The target is an Lrp/AsnC family transcriptional regulator from Burkholderia.

Target sequence: MKRLRDERYIQQDVAVVDPNKVGLPLTMLVLVQVERERVDLLDEFKRFLKSLPEVMQCYVVTGRADFVLMIAMRDIDHYEEFSTRVFRQHHNIRHFETMVVMSRVKVGLSLPIGCD

Starting nanobody binder, numbered sequentially along the chain: DVQLVESGGGLVQPGGSLRLSCAASGRTLSIAAIGWFRQAPGKEREFVVAIFLGGSTKDAVSLEGRFTISRDNAKNTVYLQINSLRPEDTAVYYCASQSLRRSGGAPRPESYGYWGQGTLVTVSS

Predicted starting complex, target first:
Amino acid sequence: MKRLRDERYIQQDVAVVDPNKVGLPLTMLVLVQVERERVDLLDEFKRFLKSLPEVMQCYVVTGRADFVLMIAMRDIDHYEEFSTRVFRQHHNIRHFETMVVMSRVKVGLSLPIGCD
Amino acid sequence: DVQLVESGGGLVQPGGSLRLSCAASGRTLSIAAIGWFRQAPGKEREFVVAIFLGGSTKDAVSLEGRFTISRDNAKNTVYLQINSLRPEDTAVYYCASQSLRRSGGAPRPESYGYWGQGTLVTVSS
């Protein structure tokens, strides 16, 4: 492990935190479709999403959606406020659909490196 | 399901005022926003204003305070106060609701899942 860090194979060390113990028990996935796919509008939206502490992960994807977000919430009232501020108030959002994570079956950044 | 019923429309003189009501029933706990739209004869449906569950609002029409939205949670009713009425305000006014998990931007009619039947406002000299 020390050699992997010294050779910059390891990009960073992070702690895996129990969301329930830090007051963020709700994890949600949000599929977002934008109305206009202009580069300037998309770049502006990406910068906005990057600035949001509630957004743990954000991906530009192929398929039925343009973005997939993983968000952490205190409760449903927090989600209502977040979705209003980020999606409903935003002119370029055609559609968003939110799924609540029922169970965290496997969560991590582990790669299946071949020394199993 | 959500049901929405508008009321309060009618004939008014220019410069007058009118208060429209949008009464919600059914699965009202699923409502994240109520929006008002209007459609004048021969025109497309136009976004007027929305109120969100947390109390914030969004206007799409620059009416300089002539259109004010408010909510009475005890009655599950949203109000649209229209002041200084003009002939151009003549339209059918609709209220509509957005759901909590599946929606879109408030100015977009397509982001609203449930609609009222509309109430006619006529401003005549």

All structures and binding outcomes here come from computation, and none has been measured.

Compared with the starting design, does L53K/K58Y improve binding? Yes, predicted binding improves, and this variant becomes the running best. In the binder's CDR2, K53 lies against target E80 as the leucine did, and Y58 takes over the contact with target Q89. Binder residues 53 and 54 lose their backbone hydrogen bonds to E80. A positive charge near that glutamate may help, as may a broad ring against the glutamine, but neither swap can be credited alone.

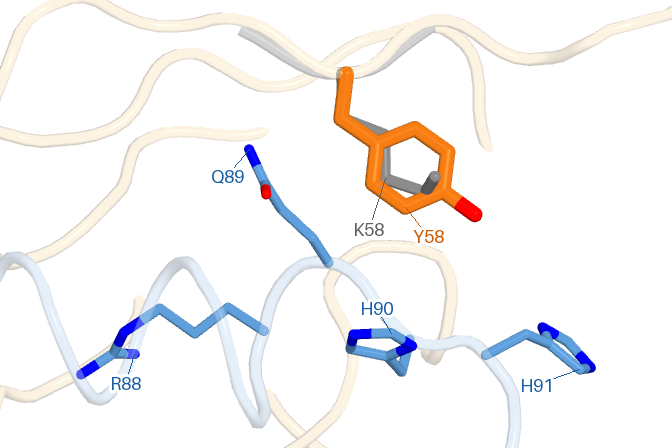
K58Y with target R88, Q89, H90 and H91, showing the old side chain in gray, the new one in orange and target residues in blue. These views use one predicted model apiece and draw its polar contacts as dashes; a bond that most other predictions lack is treated as absent in the text.

What does A32G/S56D do to affinity? It sharply reduces predicted affinity. Binder A32 in CDR1 only grazes target E80 and R88, and S56 in CDR2 only grazes target T84 and Q89. The variant cannot be placed reliably on the target, and such light contacts do not explain so large a loss.

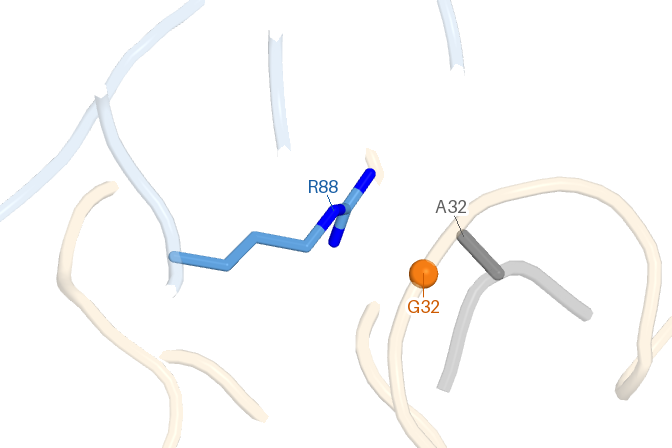
A32G near target R88, overlaid on the earlier design's pose.

Does Y58D/R108Y improve recognition of the target? No, predicted recognition is far worse. In the running best, Y58 rests on target Q89, while R108 in CDR3 touches target R94 and forms a salt bridge with E35. No dependable pose emerges for the variant. Losing the ring at 58, the charge at 108 or both could be responsible.

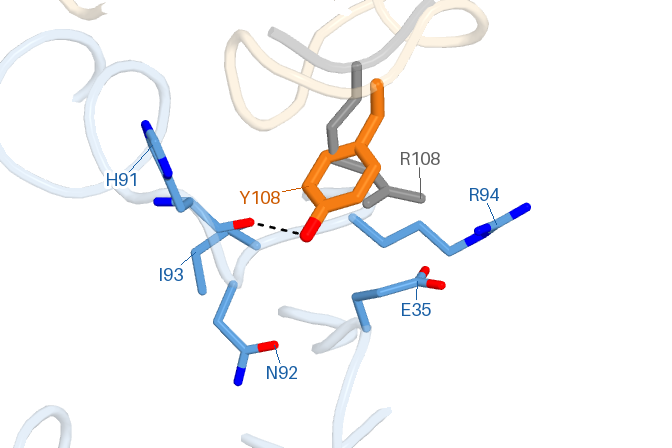
R108Y with target E35, H91, N92, I93 and R94.

Does the L100H variant bind better than the running best? No, predicted binding falls steeply. L100 in CDR3 sits against target Y79 and E80, and its backbone hydrogen-bonds to Y79 and R88. With histidine, the binder's placement is uncertain. A flat, polar ring may fit this helical surface less well than leucine does.

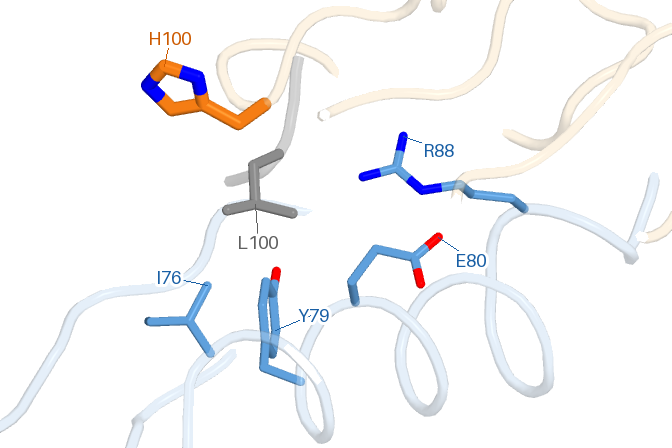
L100H with target I76, Y79, E80 and R88, overlaid on the earlier design's pose.

How does S103D affect affinity? It greatly lowers modelled affinity. S103 in CDR3 hydrogen-bonds to target R88, lies against F96, and bonds through its backbone to H95 and F96. Aspartate keeps only the backbone pairing with F96, and new backbone bonds from binder G54 and R102 do not compensate. A larger, charged group seems hard to accommodate here, even beside an arginine.

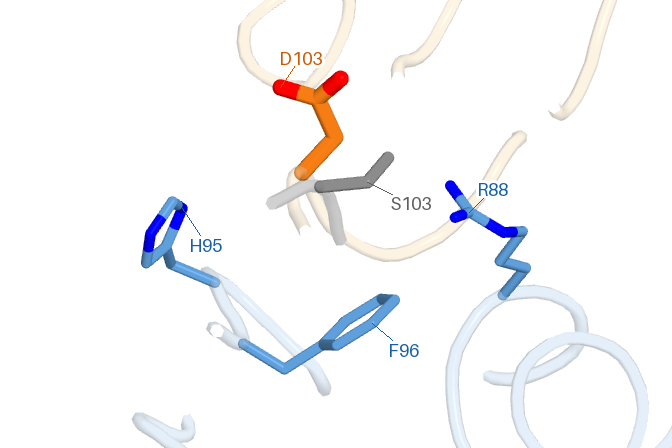
S103D with target R88, H95 and F96.

Is the target recognized better with F52T/Q98W? No, computed recognition is much poorer, and no clear binding mode emerges. In the running best, F52 in CDR2 covers target T84, R88 and Q89, and Q98 in CDR3 hydrogen-bonds to R88. Threonine probably covers less of that helix, and tryptophan may crowd the arginine, but their effects cannot be separated.

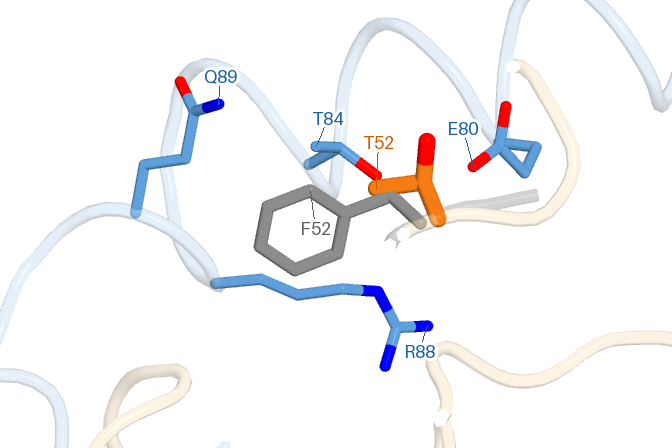
F52T with target E80, T84, R88 and Q89, overlaid on the earlier design's pose.

Against the running best, does Y58F/S103L strengthen binding? No, predicted binding is far weaker, with no trustworthy pose. Binder position 58, which meets target Q89, loses only a hydroxyl. Position 103 trades a small hydrogen-bonding group for a bulky hydrophobic one beside target R88 and F96. Given S103D, leucine is the likelier cause, though it is not tested alone.

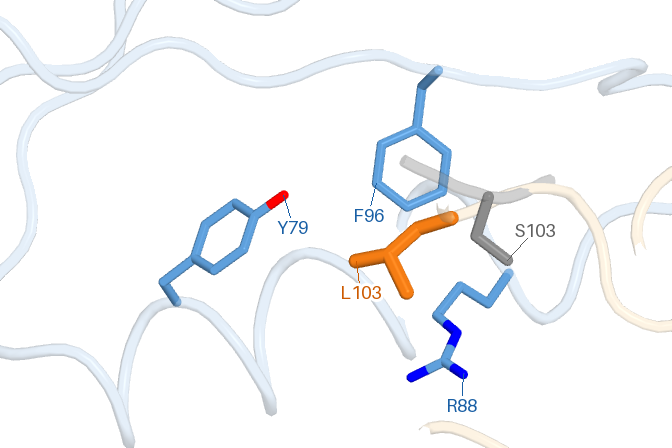
S103L with target Y79, R88 and F96.

What happens to affinity with R108K? Predicted affinity drops. The binder's arginine touches target E35 and R94 and forms a salt bridge with E35. Lysine instead hydrogen-bonds to the backbone of target H91 and comes near the like charge of target R36. Keeping the charge does not keep the contacts, and the shift away from E35 and R94 may account for the decline.

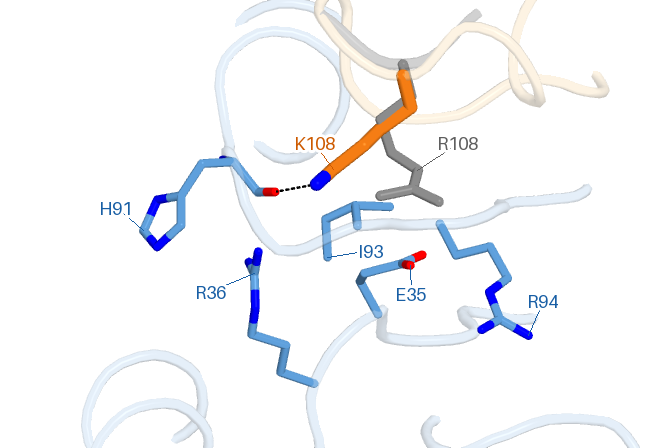
R108K with target E35, R36, H91, I93 and R94.

Does G54W give better recognition? No, modelled recognition worsens greatly. G54 in CDR2 only brushes target E80, and the tryptophan variant has no reliable placement. Lost contact explains little, but the loop may need glycine's flexibility or lack room for a large ring.

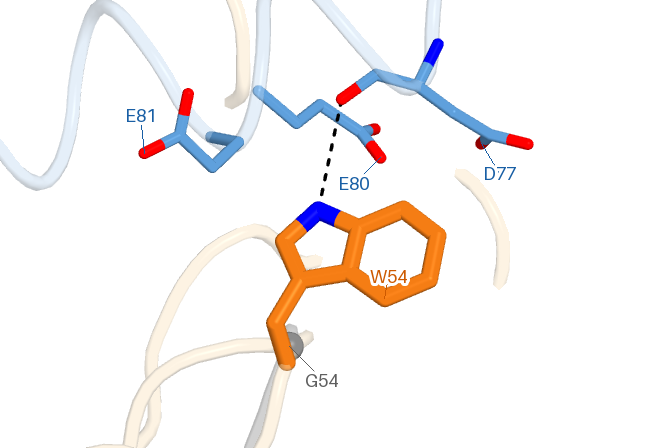
G54W with target D77, E80 and E81.

Does L100F/R102K improve on the running best? No, predicted binding declines. In CDR3, F100 keeps the backbone bonds to target Y79 and R88 and still touches E80, but loses leucine's snug contact with Y79. Binder K102 lies against target E97 as the arginine did. A poorer fit at Y79 is plausible, although either swap could contribute.

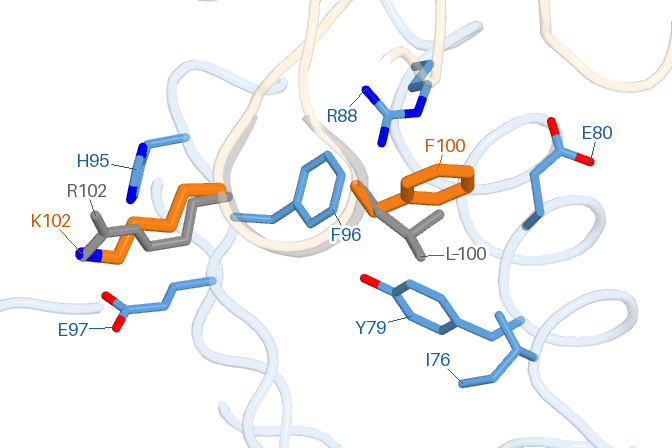
L100F/R102K with target I76, Y79, E80, R88, H95, F96 and E97.

What does S103M/P107R do to affinity? It cuts computed affinity severely, leaving the pose unresolved. Methionine adds bulk where binder S103 meets target R88 and F96. Arginine replaces a CDR3 proline that rests on target H91 and may stiffen the loop. Crowding at 103 would fit the earlier variants, but losing the proline may also matter.

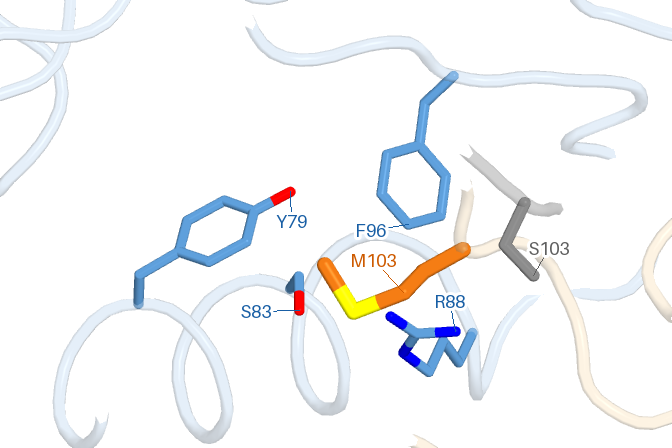
S103M with target Y79, S83, R88 and F96, overlaid on the earlier design's pose.

Does A106L improve recognition? No, predicted recognition is far poorer. A106 in CDR3 makes a backbone-to-backbone hydrogen bond with target R88, whereas the leucine variant finds no convincing fit. A larger side chain may keep the two backbones apart.

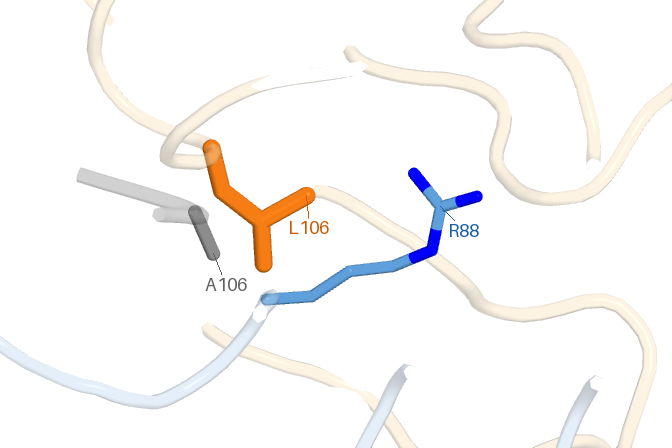
A106L beside target R88.

Compared with the running best, does S103G improve binding? Yes, predicted binding improves greatly, and this variant becomes the running best. Binder G103 keeps the backbone pairing with target F96 but gives up serine's other contacts, including the hydrogen bond to R88. Elsewhere, binder G54 regains its bond to target E80, while binder R108 trades its salt bridge with target E35 for a bond to the H91 backbone. These contacts do not readily explain the gain. Since every variant with a larger residue at 103 fares much worse, glycine may let the loop settle into a tight space.

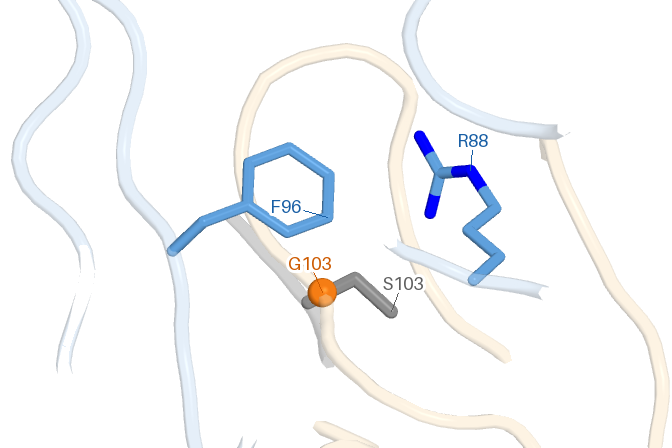
S103G with target R88 and F96.

How does F52E/S99E change affinity? It strongly reduces predicted affinity, and the variant cannot be positioned with any certainty. In the running best, the F52 ring lies across target T84, R88 and Q89, and the backbone of S99 in CDR3 hydrogen-bonds to R88. Glutamates might seem natural partners for that arginine, but losing the ring or burying two charges may cost more than any attraction returns.

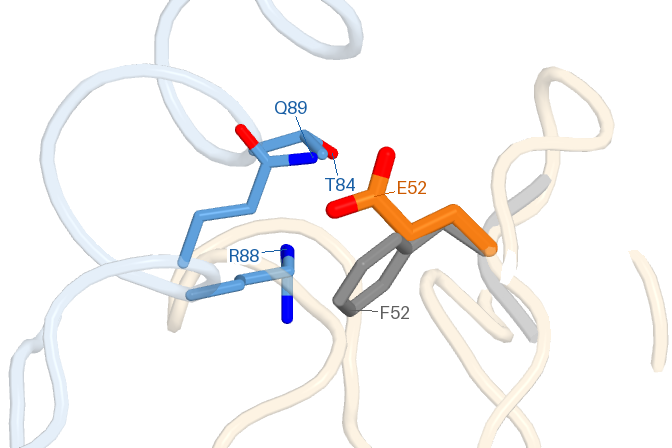
F52E with target T84, R88 and Q89, overlaid on the earlier design's pose.

Does R102K/G104A confer better recognition? No, computed recognition is far worse. In the running best, R102 forms a salt bridge with target E97; lysine touches E97 and H95 without that bridge. Binder G104 in CDR3 skims target F87, R88 and the stretch from I93 to F96, whereas alanine presses on R94, and binder P107 loses contact with target H91. The missing bridge, the added methyl group or both may be the cause.

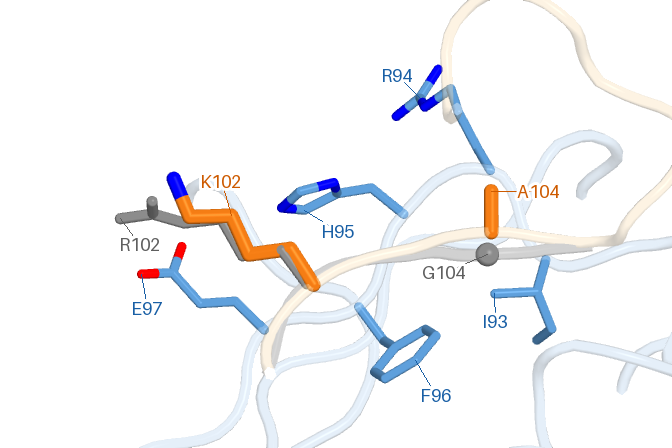
R102K/G104A with target I93, R94, H95, F96 and E97.

Does the R101S variant bind better than the running best? No, predicted binding is on a par, and the swap is not carried forward. Serine at this CDR3 position loses arginine's salt bridge with target E97 but keeps the backbone pairing with target T98. Meanwhile, binder R108 recovers its salt bridge with target E35 and moves away from target R36. Either these changes offset each other or the arginine side chain at 101 adds little.

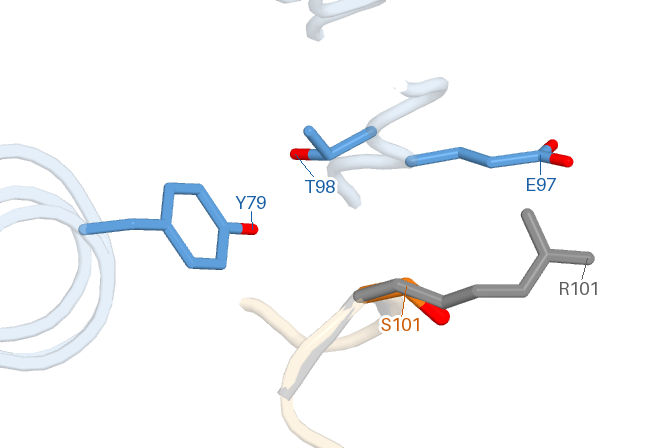
R101S with target Y79, E97 and T98.

What does R101F/R108S do to affinity? It raises predicted affinity, and this variant becomes the running best. Binder F101 keeps the backbone pairing with target T98 and exchanges the salt bridge to E97 for contact with I76, Y79, T98 and V100, a largely hydrophobic patch that should suit an aromatic ring. Binder S108 hydrogen-bonds to target E35 and the R94 backbone, where arginine had bonded to the H91 backbone and sat near the positive charge of R36. Binder L100 also settles against target Y79 again, while binder G54 and P107 lose their contacts with target E80 and H91. Better burial and less repulsion could both contribute, but neither swap is tested alone.

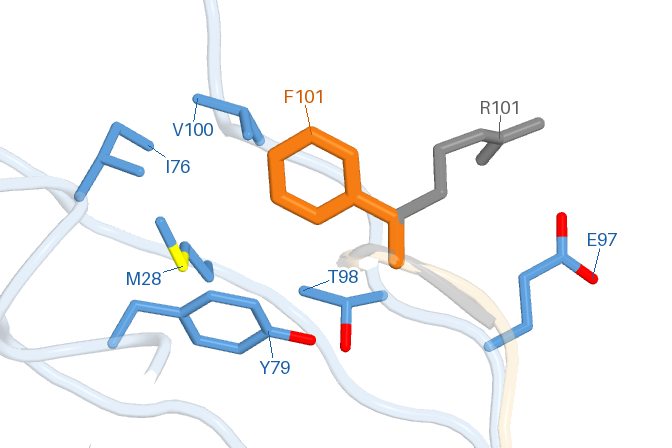
R101F with target M28, I76, Y79, E97, T98 and V100.

The overall best design carries L53K/K58Y/R101F/S103G/R108S. It is predicted to bind far better than the starting design, and its interface is modelled with confidence.

Final binder sequence: DVQLVESGGGLVQPGGSLRLSCAASGRTLSIAAIGWFRQAPGKEREFVVAIFKGGSTYDAVSLEGRFTISRDNAKNTVYLQINSLRPEDTAVYYCASQSLFRGGGAPSPESYGYWGQGTLVTVSS

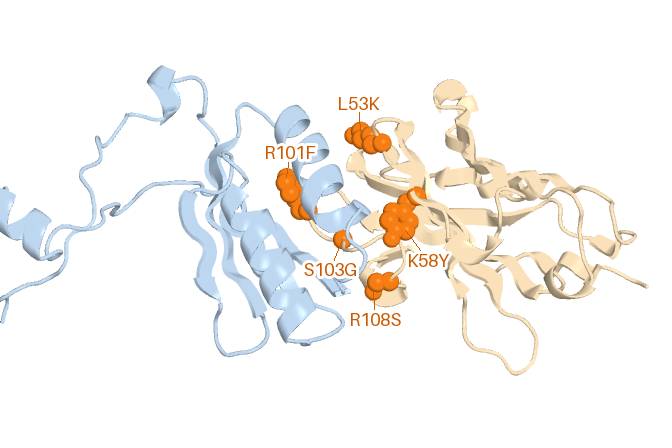
The whole final complex, with the target in pale blue, the binder in pale orange and the side chains that differ from the start as orange spheres.

Against this target, the predictions favor a CDR3 that lies close enough to pair backbone with backbone: binder positions 101, 103, 105 and 106 bond to target T98, F96, I93 and R88, respectively. That closeness appears to call for very small residues from 103 to 106, above all glycine at 103. Just before this stretch, the favored side chains are leucine at 100 against target Y79 and E80, phenylalanine at 101 on the neighboring hydrophobic patch, and arginine at 102 beside target E97. Target R88 is a hub, held by binder Q98 and several CDR3 backbone groups and covered by the ring of F52 in CDR2. Lysine at binder position 53, tyrosine at 58 and a small hydrogen-bonding serine at 108 complete the best design, though these, like F101, are supported only as parts of paired swaps. The predictions argue against bulk at binder positions 54, 103 and 106 and against histidine at 100. Less directly, they also warn against enlarging G104 or removing the ring at 52.